User: The target is a four helix bundle protein from Ornithobacterium rhinotracheale: MRLLIYKEVYDFLLKCYQKTEKYPSSYKHSLGKEQKEKAMELLYSIYDWQLKEEHGSSDEVCKWIELNRVLLRLSFDLELISYAYYVETNKQLKKISAILKSNEFIAKE

The starting design is a 90-residue minibinder: NKLEFLKIDLKEAKEIIKEAKDIIKKLKKRLKKVQNSPDAGSPDGKEKIKFIKKAIKDNKEWLKMYKKEAKKLKKKIKEEEEEEEEEEEN

Folding the sequences together gives this model.
Amino acid sequence: MRLLIYKEVYDFLLKCYQKTEKYPSSYKHSLGKEQKEKAMELLYSIYDWQLKEEHGSSDEVCKWIELNRVLLRLSFDLELISYAYYVETNKQLKKISAILKSNEFIAKE
Amino acid sequence: NKLEFLKIDLKEAKEIIKEAKDIIKKLKKRLKKVQNSPDAGSPDGKEKIKFIKKAIKDNKEWLKMYKKEAKKLKKKIKEEEEEEEEEEEN
């Protein structure tokens, strides 16, 4: 298993759980729950992609990265997270995408 | 315990460093292959060269980050080992 991408996605998931627990109650079990679930889907997609490295596509992982970016923007627009948190977390998702692309490129001849 | 978890984190950081070095090596090898191919001057070849060069730069940055992390972890482990030795002596 490639540790760098796993560690970055795990750290994102942990941050997501920690941040959404601080949401107002009206959002904690709606958008907050959705954000936790979609962060977990991203993690699952990394694990699945690594098991299928030679014969798999990163399209599913890319889908979950983009959905997480959309939900992150929504949480910012709803004033549930700060601008600083949004910027740093969006950079983290971009880093995950860059790691994915590097690893996929090396895996394919 | 705290010391055990620090050692696990250090082992993980060292594995990430090894992984990044391997990826950089493979990317540099692939860059030479693409640069020497008949298609190197084509739009697709130029795009691939640009991508590989960026990937090398990114992986070097990540390598540097985890080398710093490993150094920090080694310092924390040393401090924790000294603290445990003092407690045993008392």

Where do they meet?

Expert: The binder's two helices lie across the target's N-terminal stretch, Arg2 to Lys7, and its C-terminal stretch, Lys95 to Glu109. All structures here are models, and the binding outcomes are predicted from them, not measured.

User: The starting design is the template, the best so far. Its Glu12 touches target Leu3 and forms a salt bridge with Lys7, Arg30 meets target Phe105 and Glu109, and Trp62 covers target Leu4, Lys95, Ala98 and Ile99. Is a candidate with p.Glu12Gln, p.Arg30Lys and p.Trp62Tyr better, worse or tied?

Expert: A predicted tie, so the template stays. The salt bridge and the Ala98 contact go, while Lys30 hydrogen-bonds to the target's Glu109 backbone. Losses and gains may cancel.

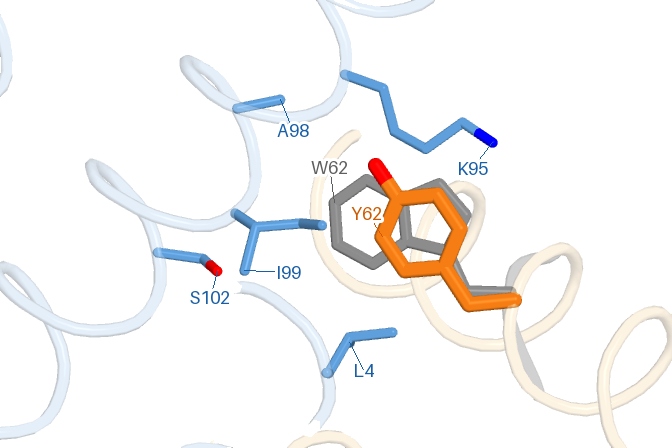
Close-up of p.Trp62Tyr near target Leu4, Lys95 and Ile99, with the old side chain gray, the new one orange and target residues blue. Here and below, any dashes link polar atoms that lie close in one sampled model; only those that persist from model to model count as bonds in the text.

User: Binder Leu27 rests on target Phe105 and Ile106, and binder Tyr66 on Leu4 and Lys7. Is p.Glu12Asp with p.Leu27Phe and p.Tyr66Leu an improvement?

Expert: No, a large predicted step backward. The binder finds no reliable placement, so contacts cannot identify the responsible substitution.

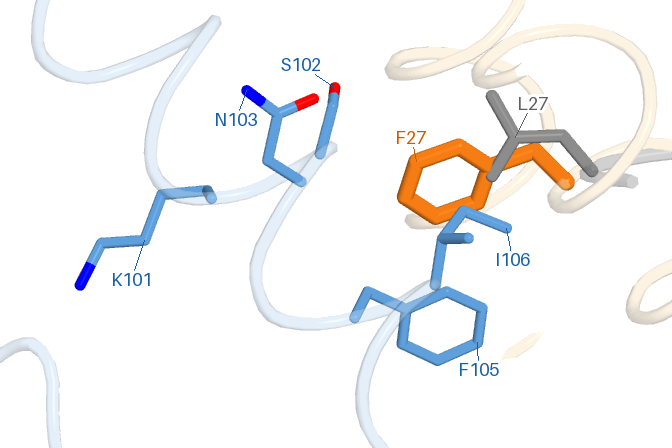
p.Leu27Phe laid onto the template's pose, near target Phe105 and Ile106.

User: Binder Glu15 touches target Leu3, and binder Ile16 sits against Leu3, Leu4 and Lys7. Do p.Glu15Ala, p.Ile16Val and p.Arg30Lys give a stronger binder, a weaker one or no change?

Expert: A much weaker one, as predicted. Ala15 only grazes target Leu3, and Val16 no longer reaches Lys7. Since Lys30 also appears in a tie, the shortened side chains are the likelier cause.

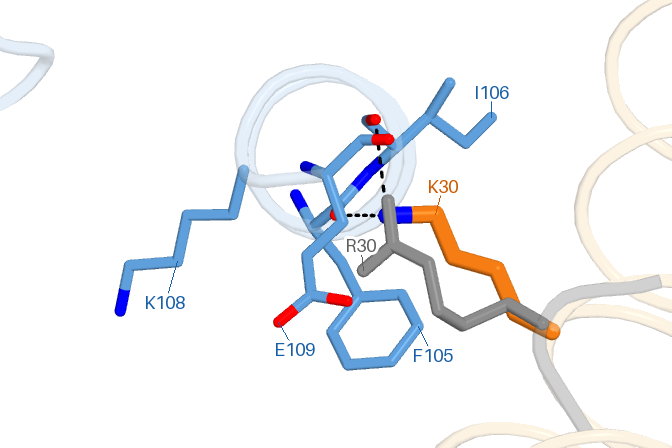
p.Arg30Lys beside target Phe105, Ile106 and Glu109.

User: Is p.Ile16Trp alone, on that same patch, a gain, a loss or neutral?

Expert: A large predicted loss. Trp16 keeps target Leu4 and Lys7 but loses Leu3, as does binder Glu15. The broad ring probably fits this spot less well than a compact, branched side chain.

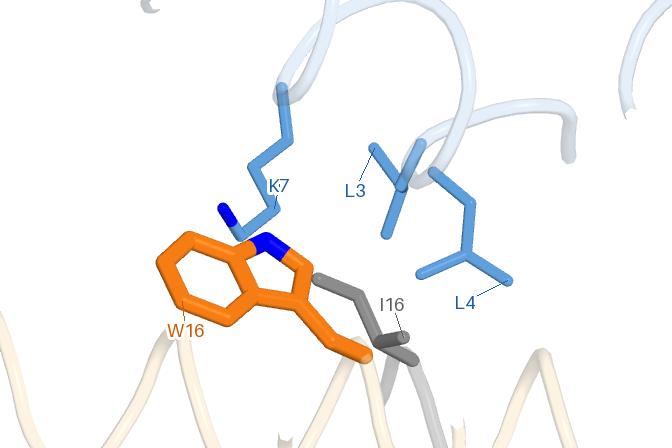
p.Ile16Trp with target Leu3, Leu4 and Lys7.

User: Binder Ile23 brushes target Asn103 and Ile106, and binder Phe51 lies on Lys101 and Phe105. Do p.Ile23Trp, p.Leu27Trp and p.Phe51Met leave affinity intact?

Expert: No, predicted affinity drops sharply, and no convincing complex forms. Tryptophans one helical turn apart could crowd the interface, but that is a guess.

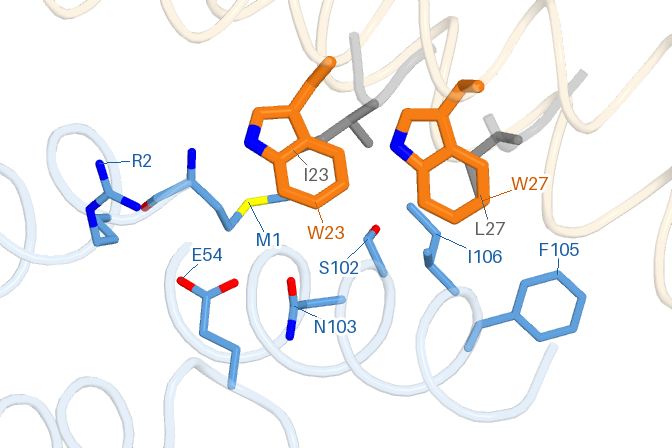
p.Leu27Trp and p.Ile23Trp near target Asn103, Phe105 and Ile106.

User: How would you tag p.Trp62Phe, at the position covering target Leu4, Lys95, Ala98 and Ile99?

Expert: As a predicted tie. Like tyrosine, phenylalanine keeps all but Ala98, suggesting that a smaller aromatic ring covers this largely nonpolar surface adequately.

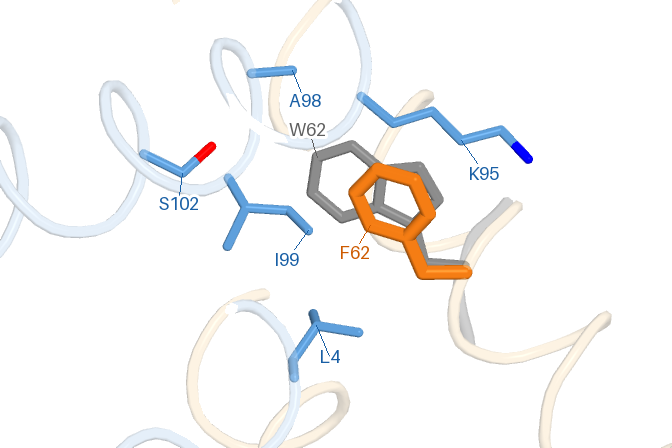
p.Trp62Phe with target Leu4, Lys95, Ala98 and Ile99.

User: Binder Lys48, like Phe51, leans on target Phe105, while binder Met65 skims Lys95. Do p.Lys48Arg, p.Phe51Leu and p.Met65Ile improve on the template?

Expert: No, the prediction is a step backward. Arg48 and Ile65 make no lasting contact, and Leu51 holds target Phe105 but loses Lys101. Thinner packing here may be the cost, though no substitution is isolated.

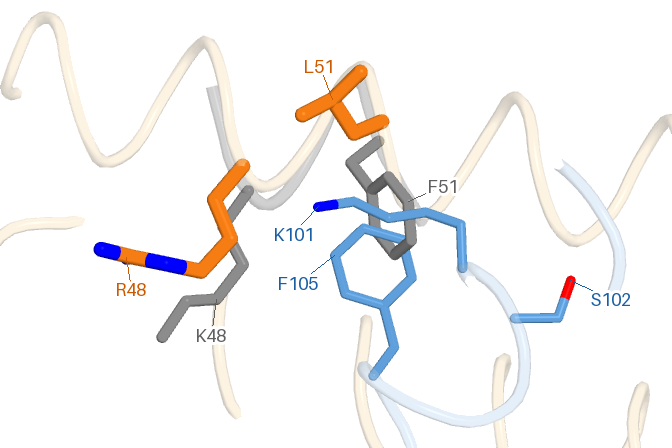
p.Phe51Leu and p.Lys48Arg near target Lys101 and Phe105.

User: p.Glu12Lys reverses the charge facing target Lys7. Stronger, weaker or unchanged?

Expert: No predicted change. The salt bridge disappears and Lys12 only brushes target Leu3. That pairing apparently contributes little, as is common when charges remain exposed to water.

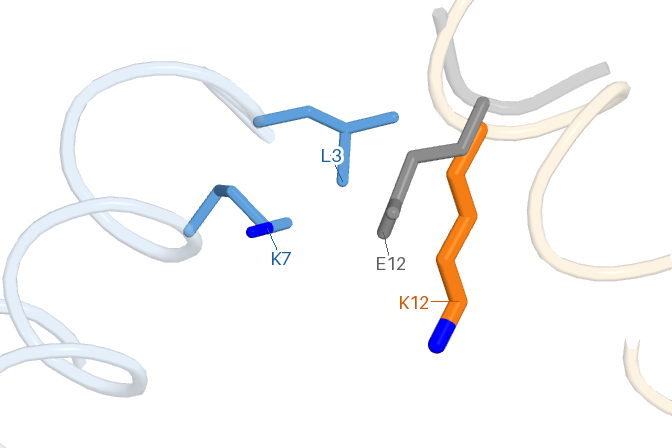
p.Glu12Lys with target Leu3 and Lys7.

User: Take p.Glu15Arg by target Leu3, p.Leu27Phe by Phe105 and Ile106, and p.Met65Arg by Lys95. Gain, loss or neutral?

Expert: A predicted loss. Arg15 hydrogen-bonds to the target's Met1 backbone and Phe27 adds target Ser102, but Arg65 has no steady partner and binder Glu19 loses its bond to the Leu4 backbone. Added contacts may not make up for that bond.

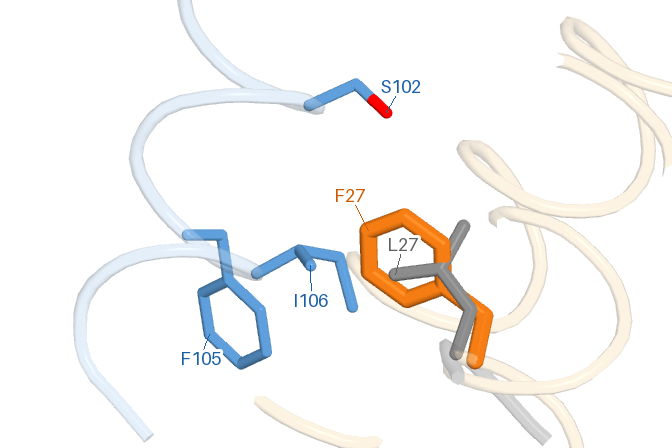
p.Leu27Phe with target Ser102, Phe105 and Ile106.

User: Binder Ile52 presses against target Phe105. Is affinity intact after p.Ile52Ala?

Expert: Predicted affinity actually increases, and this candidate becomes the template. Ala52 still touches Phe105, while binder Ile23 now packs against target Ile106 and binder Glu19 against Leu4. A methyl group may leave the ring more room, letting the helices settle better.

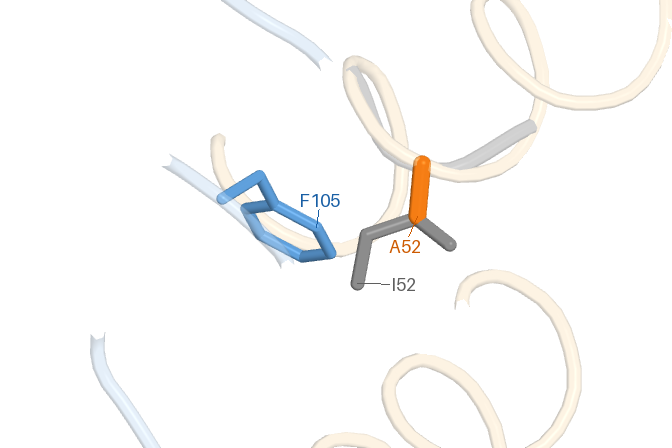
p.Ile52Ala beside target Phe105.

User: Binder Glu19 touches target Arg2, Leu3 and Leu4, and hydrogen-bonds to the backbone of both leucines. Is p.Glu19Tyr better, worse or tied?

Expert: Far worse, by prediction. Tyr19 touches target Leu4 and bonds to Asn103, but the backbone bonds vanish. A carboxylate suits the exposed amide groups at the start of a helix, and tyrosine probably cannot replace that cap.

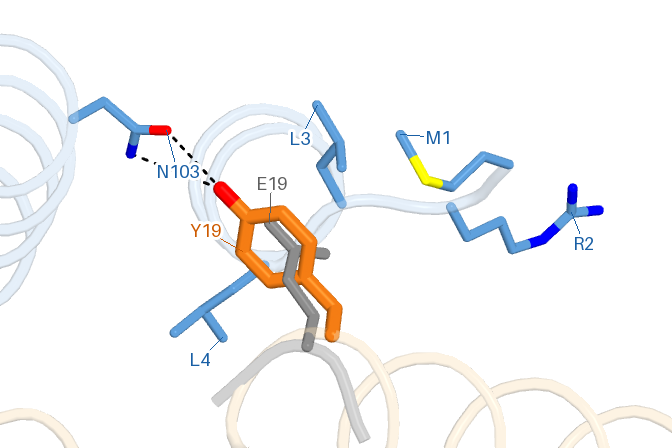
p.Glu19Tyr with target Leu3, Leu4 and Asn103.

User: Binder Ala55 just reaches target Ser102. Is p.Ala55Glu with p.Glu19Pro and p.Leu27Phe an improvement?

Expert: No, a major predicted setback, with no dependable binding pose. Proline lacks the carboxylate and tends to disrupt helices, but the other substitutions may contribute.

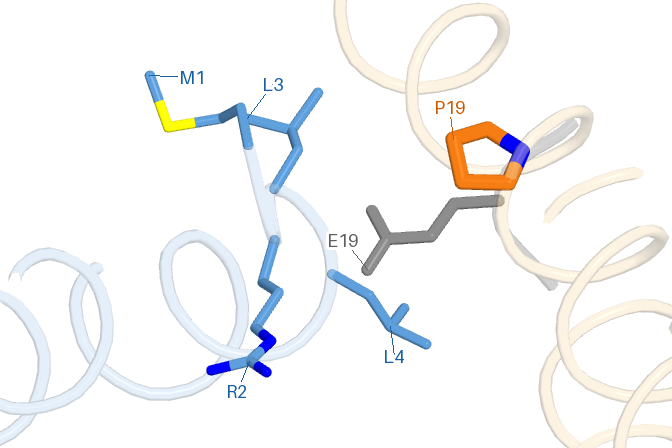
p.Glu19Pro laid onto the template's pose, near target Arg2, Leu3 and Leu4.

User: In this template, Arg30 bonds to the target's Phe105 backbone, Lys46 has no steady contact, and Trp62 covers target Lys95, Ala98 and Ile99. Sort p.Arg30Lys with p.Lys46Gln and p.Trp62Tyr: stronger, weaker or unchanged?

Expert: Unchanged in the predictions. Lys30 bonds to the target backbone at Phe105 and Lys108, Gln46 stays uninvolved, and Tyr62 keeps Lys95 and Ile99. The replacements seem to do much the same jobs.

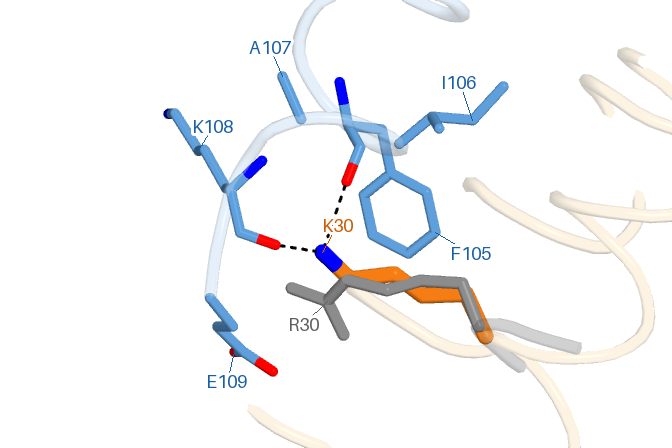
p.Arg30Lys with target Phe105, Lys108 and Glu109.

User: What label does p.Arg30Phe get, at that spot beside target Phe105 and Glu109?

Expert: A large predicted loss. Phe30 touches both but loses the backbone hydrogen bond. The end of a helix exposes carbonyl oxygens, which, along with acidic Glu109, likely favor a positively charged donor.

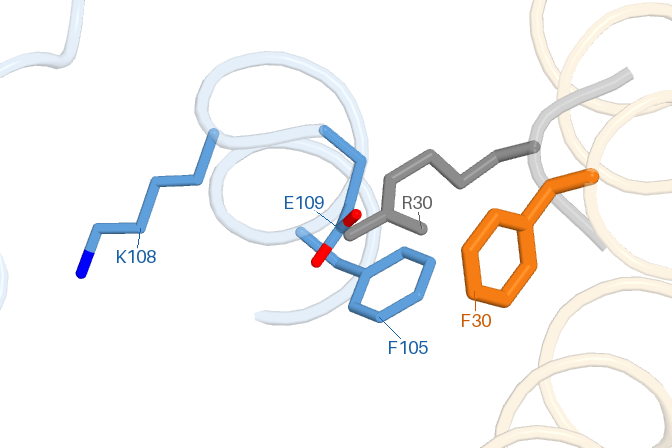
p.Arg30Phe with target Phe105, Lys108 and Glu109.

User: Combine p.Glu19Phe at the cap with p.Leu27Phe and p.Ala52Ile, both by target Phe105. Does affinity hold?

Expert: No, it is predicted to fall steeply, and the binder's placement is uncertain. Removing the carboxylate and restoring Ile52 are both plausible causes, and every candidate with Phe27 has fared worse.

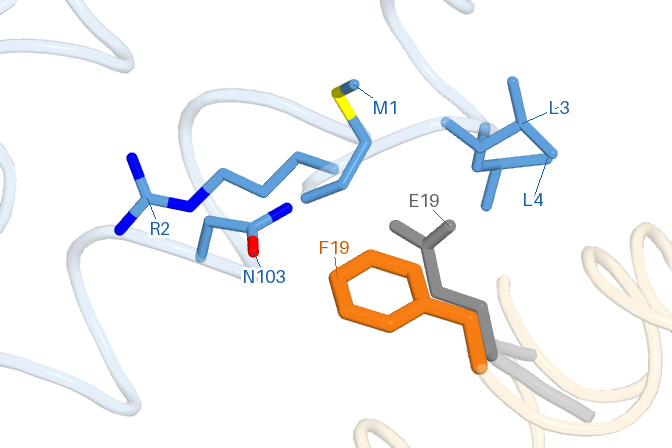
p.Glu19Phe laid onto the template's pose, near target Arg2, Leu3 and Leu4.

User: Binder Ile23 now rests on target Ile106, Arg30 bonds to the Phe105 backbone, and binder Glu83 makes no lasting contact. How do you tag p.Ile23Leu with p.Arg30Lys and p.Glu83Asn?

Expert: Predicted better, making it the template. Leu23 touches target Met1 and Ser102, Lys30 bonds to the Lys108 backbone, and Asn83 remains off the interface. Leucine's bridging of the target's two ends may help, but the credit belongs to the set.

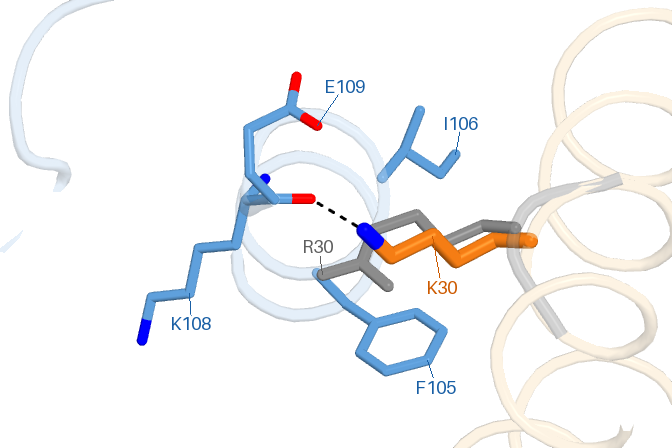
p.Arg30Lys with target Phe105, Ile106 and Lys108.

User: Binder Glu19 now bonds to the backbone of target Met1, Leu3 and Leu4. Ala55 skims target Ser102, and Tyr66 touches Leu4 and bonds to Lys95. Do p.Glu19Asp, p.Ala55Val and p.Tyr66His bring an improvement?

Expert: No, a predicted step backward. Asp19 keeps the backbone bonds, and Val55 still only skims Ser102. His66 bonds to Lys95 without packing against it, and binder Lys48, Phe51 and Trp62 lose some packing too. The fit may simply be looser.

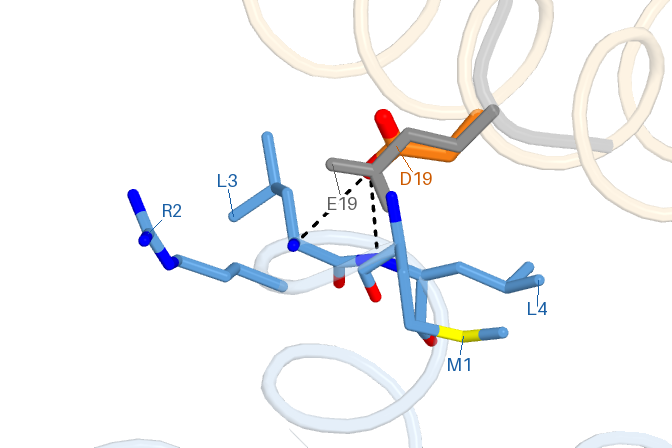
p.Glu19Asp with target Met1, Leu3 and Leu4.

User: Binder Lys68 has no steady partner on the target. Is p.Lys68Ala stronger, weaker or unchanged?

Expert: No change is predicted, so the template stays. Ala68 makes no lasting contact either, which probably explains the indifference.

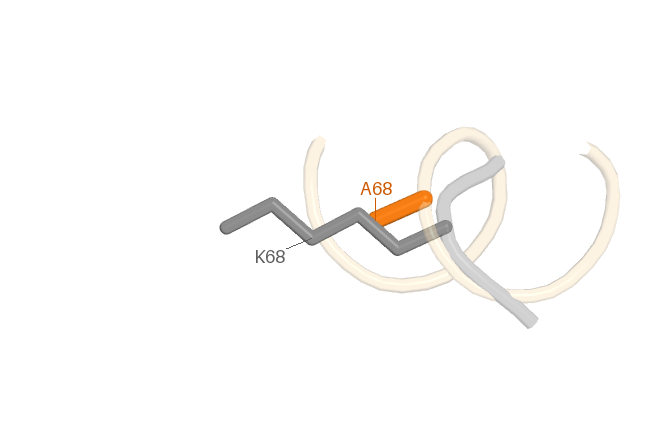
Close-up of p.Lys68Ala, with no target residue near enough to draw.

User: Which design is best overall?

Expert: The one carrying p.Ile23Leu, p.Arg30Lys, p.Ile52Ala and p.Glu83Asn, which is predicted to bind better than the start, with a confidently modeled interface: NKLEFLKIDLKEAKEIIKEAKDLIKKLKKKLKKVQNSPDAGSPDGKEKIKFAKKAIKDNKEWLKMYKKEAKKLKKKIKEEEENEEEEEEN

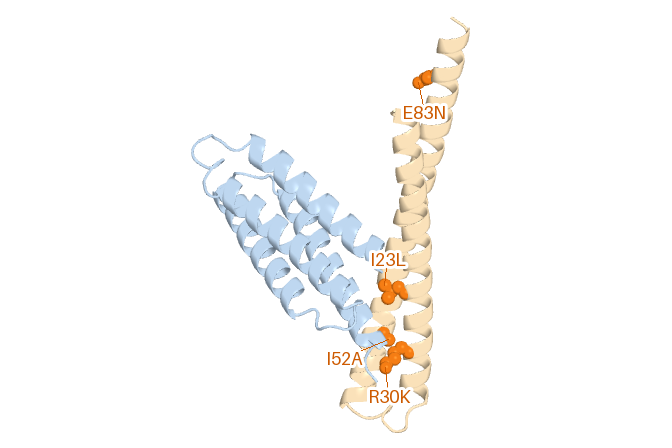
The whole final complex, with the target pale blue, the binder pale orange and side chains that differ from the start as orange spheres.

User: What does this target want from a binder?

Expert: At the target's N-terminus, the predictions favor binder Glu19 capping the backbone and Ile16 against Leu3, Leu4 and Lys7. Around target Phe105, they favor a small Ala52 and lysine or arginine at binder position 30. Binder Leu27, Lys48, Phe51 and Tyr66 appear worth keeping and Leu23 worth adopting, though these change only in groups. Binder position 62 accepts tryptophan, phenylalanine or tyrosine, and positions 12 and 68 look tolerant. The predictions argue against aromatic rings at binder positions 16, 19 and 30, and probably against extra bulk at 27.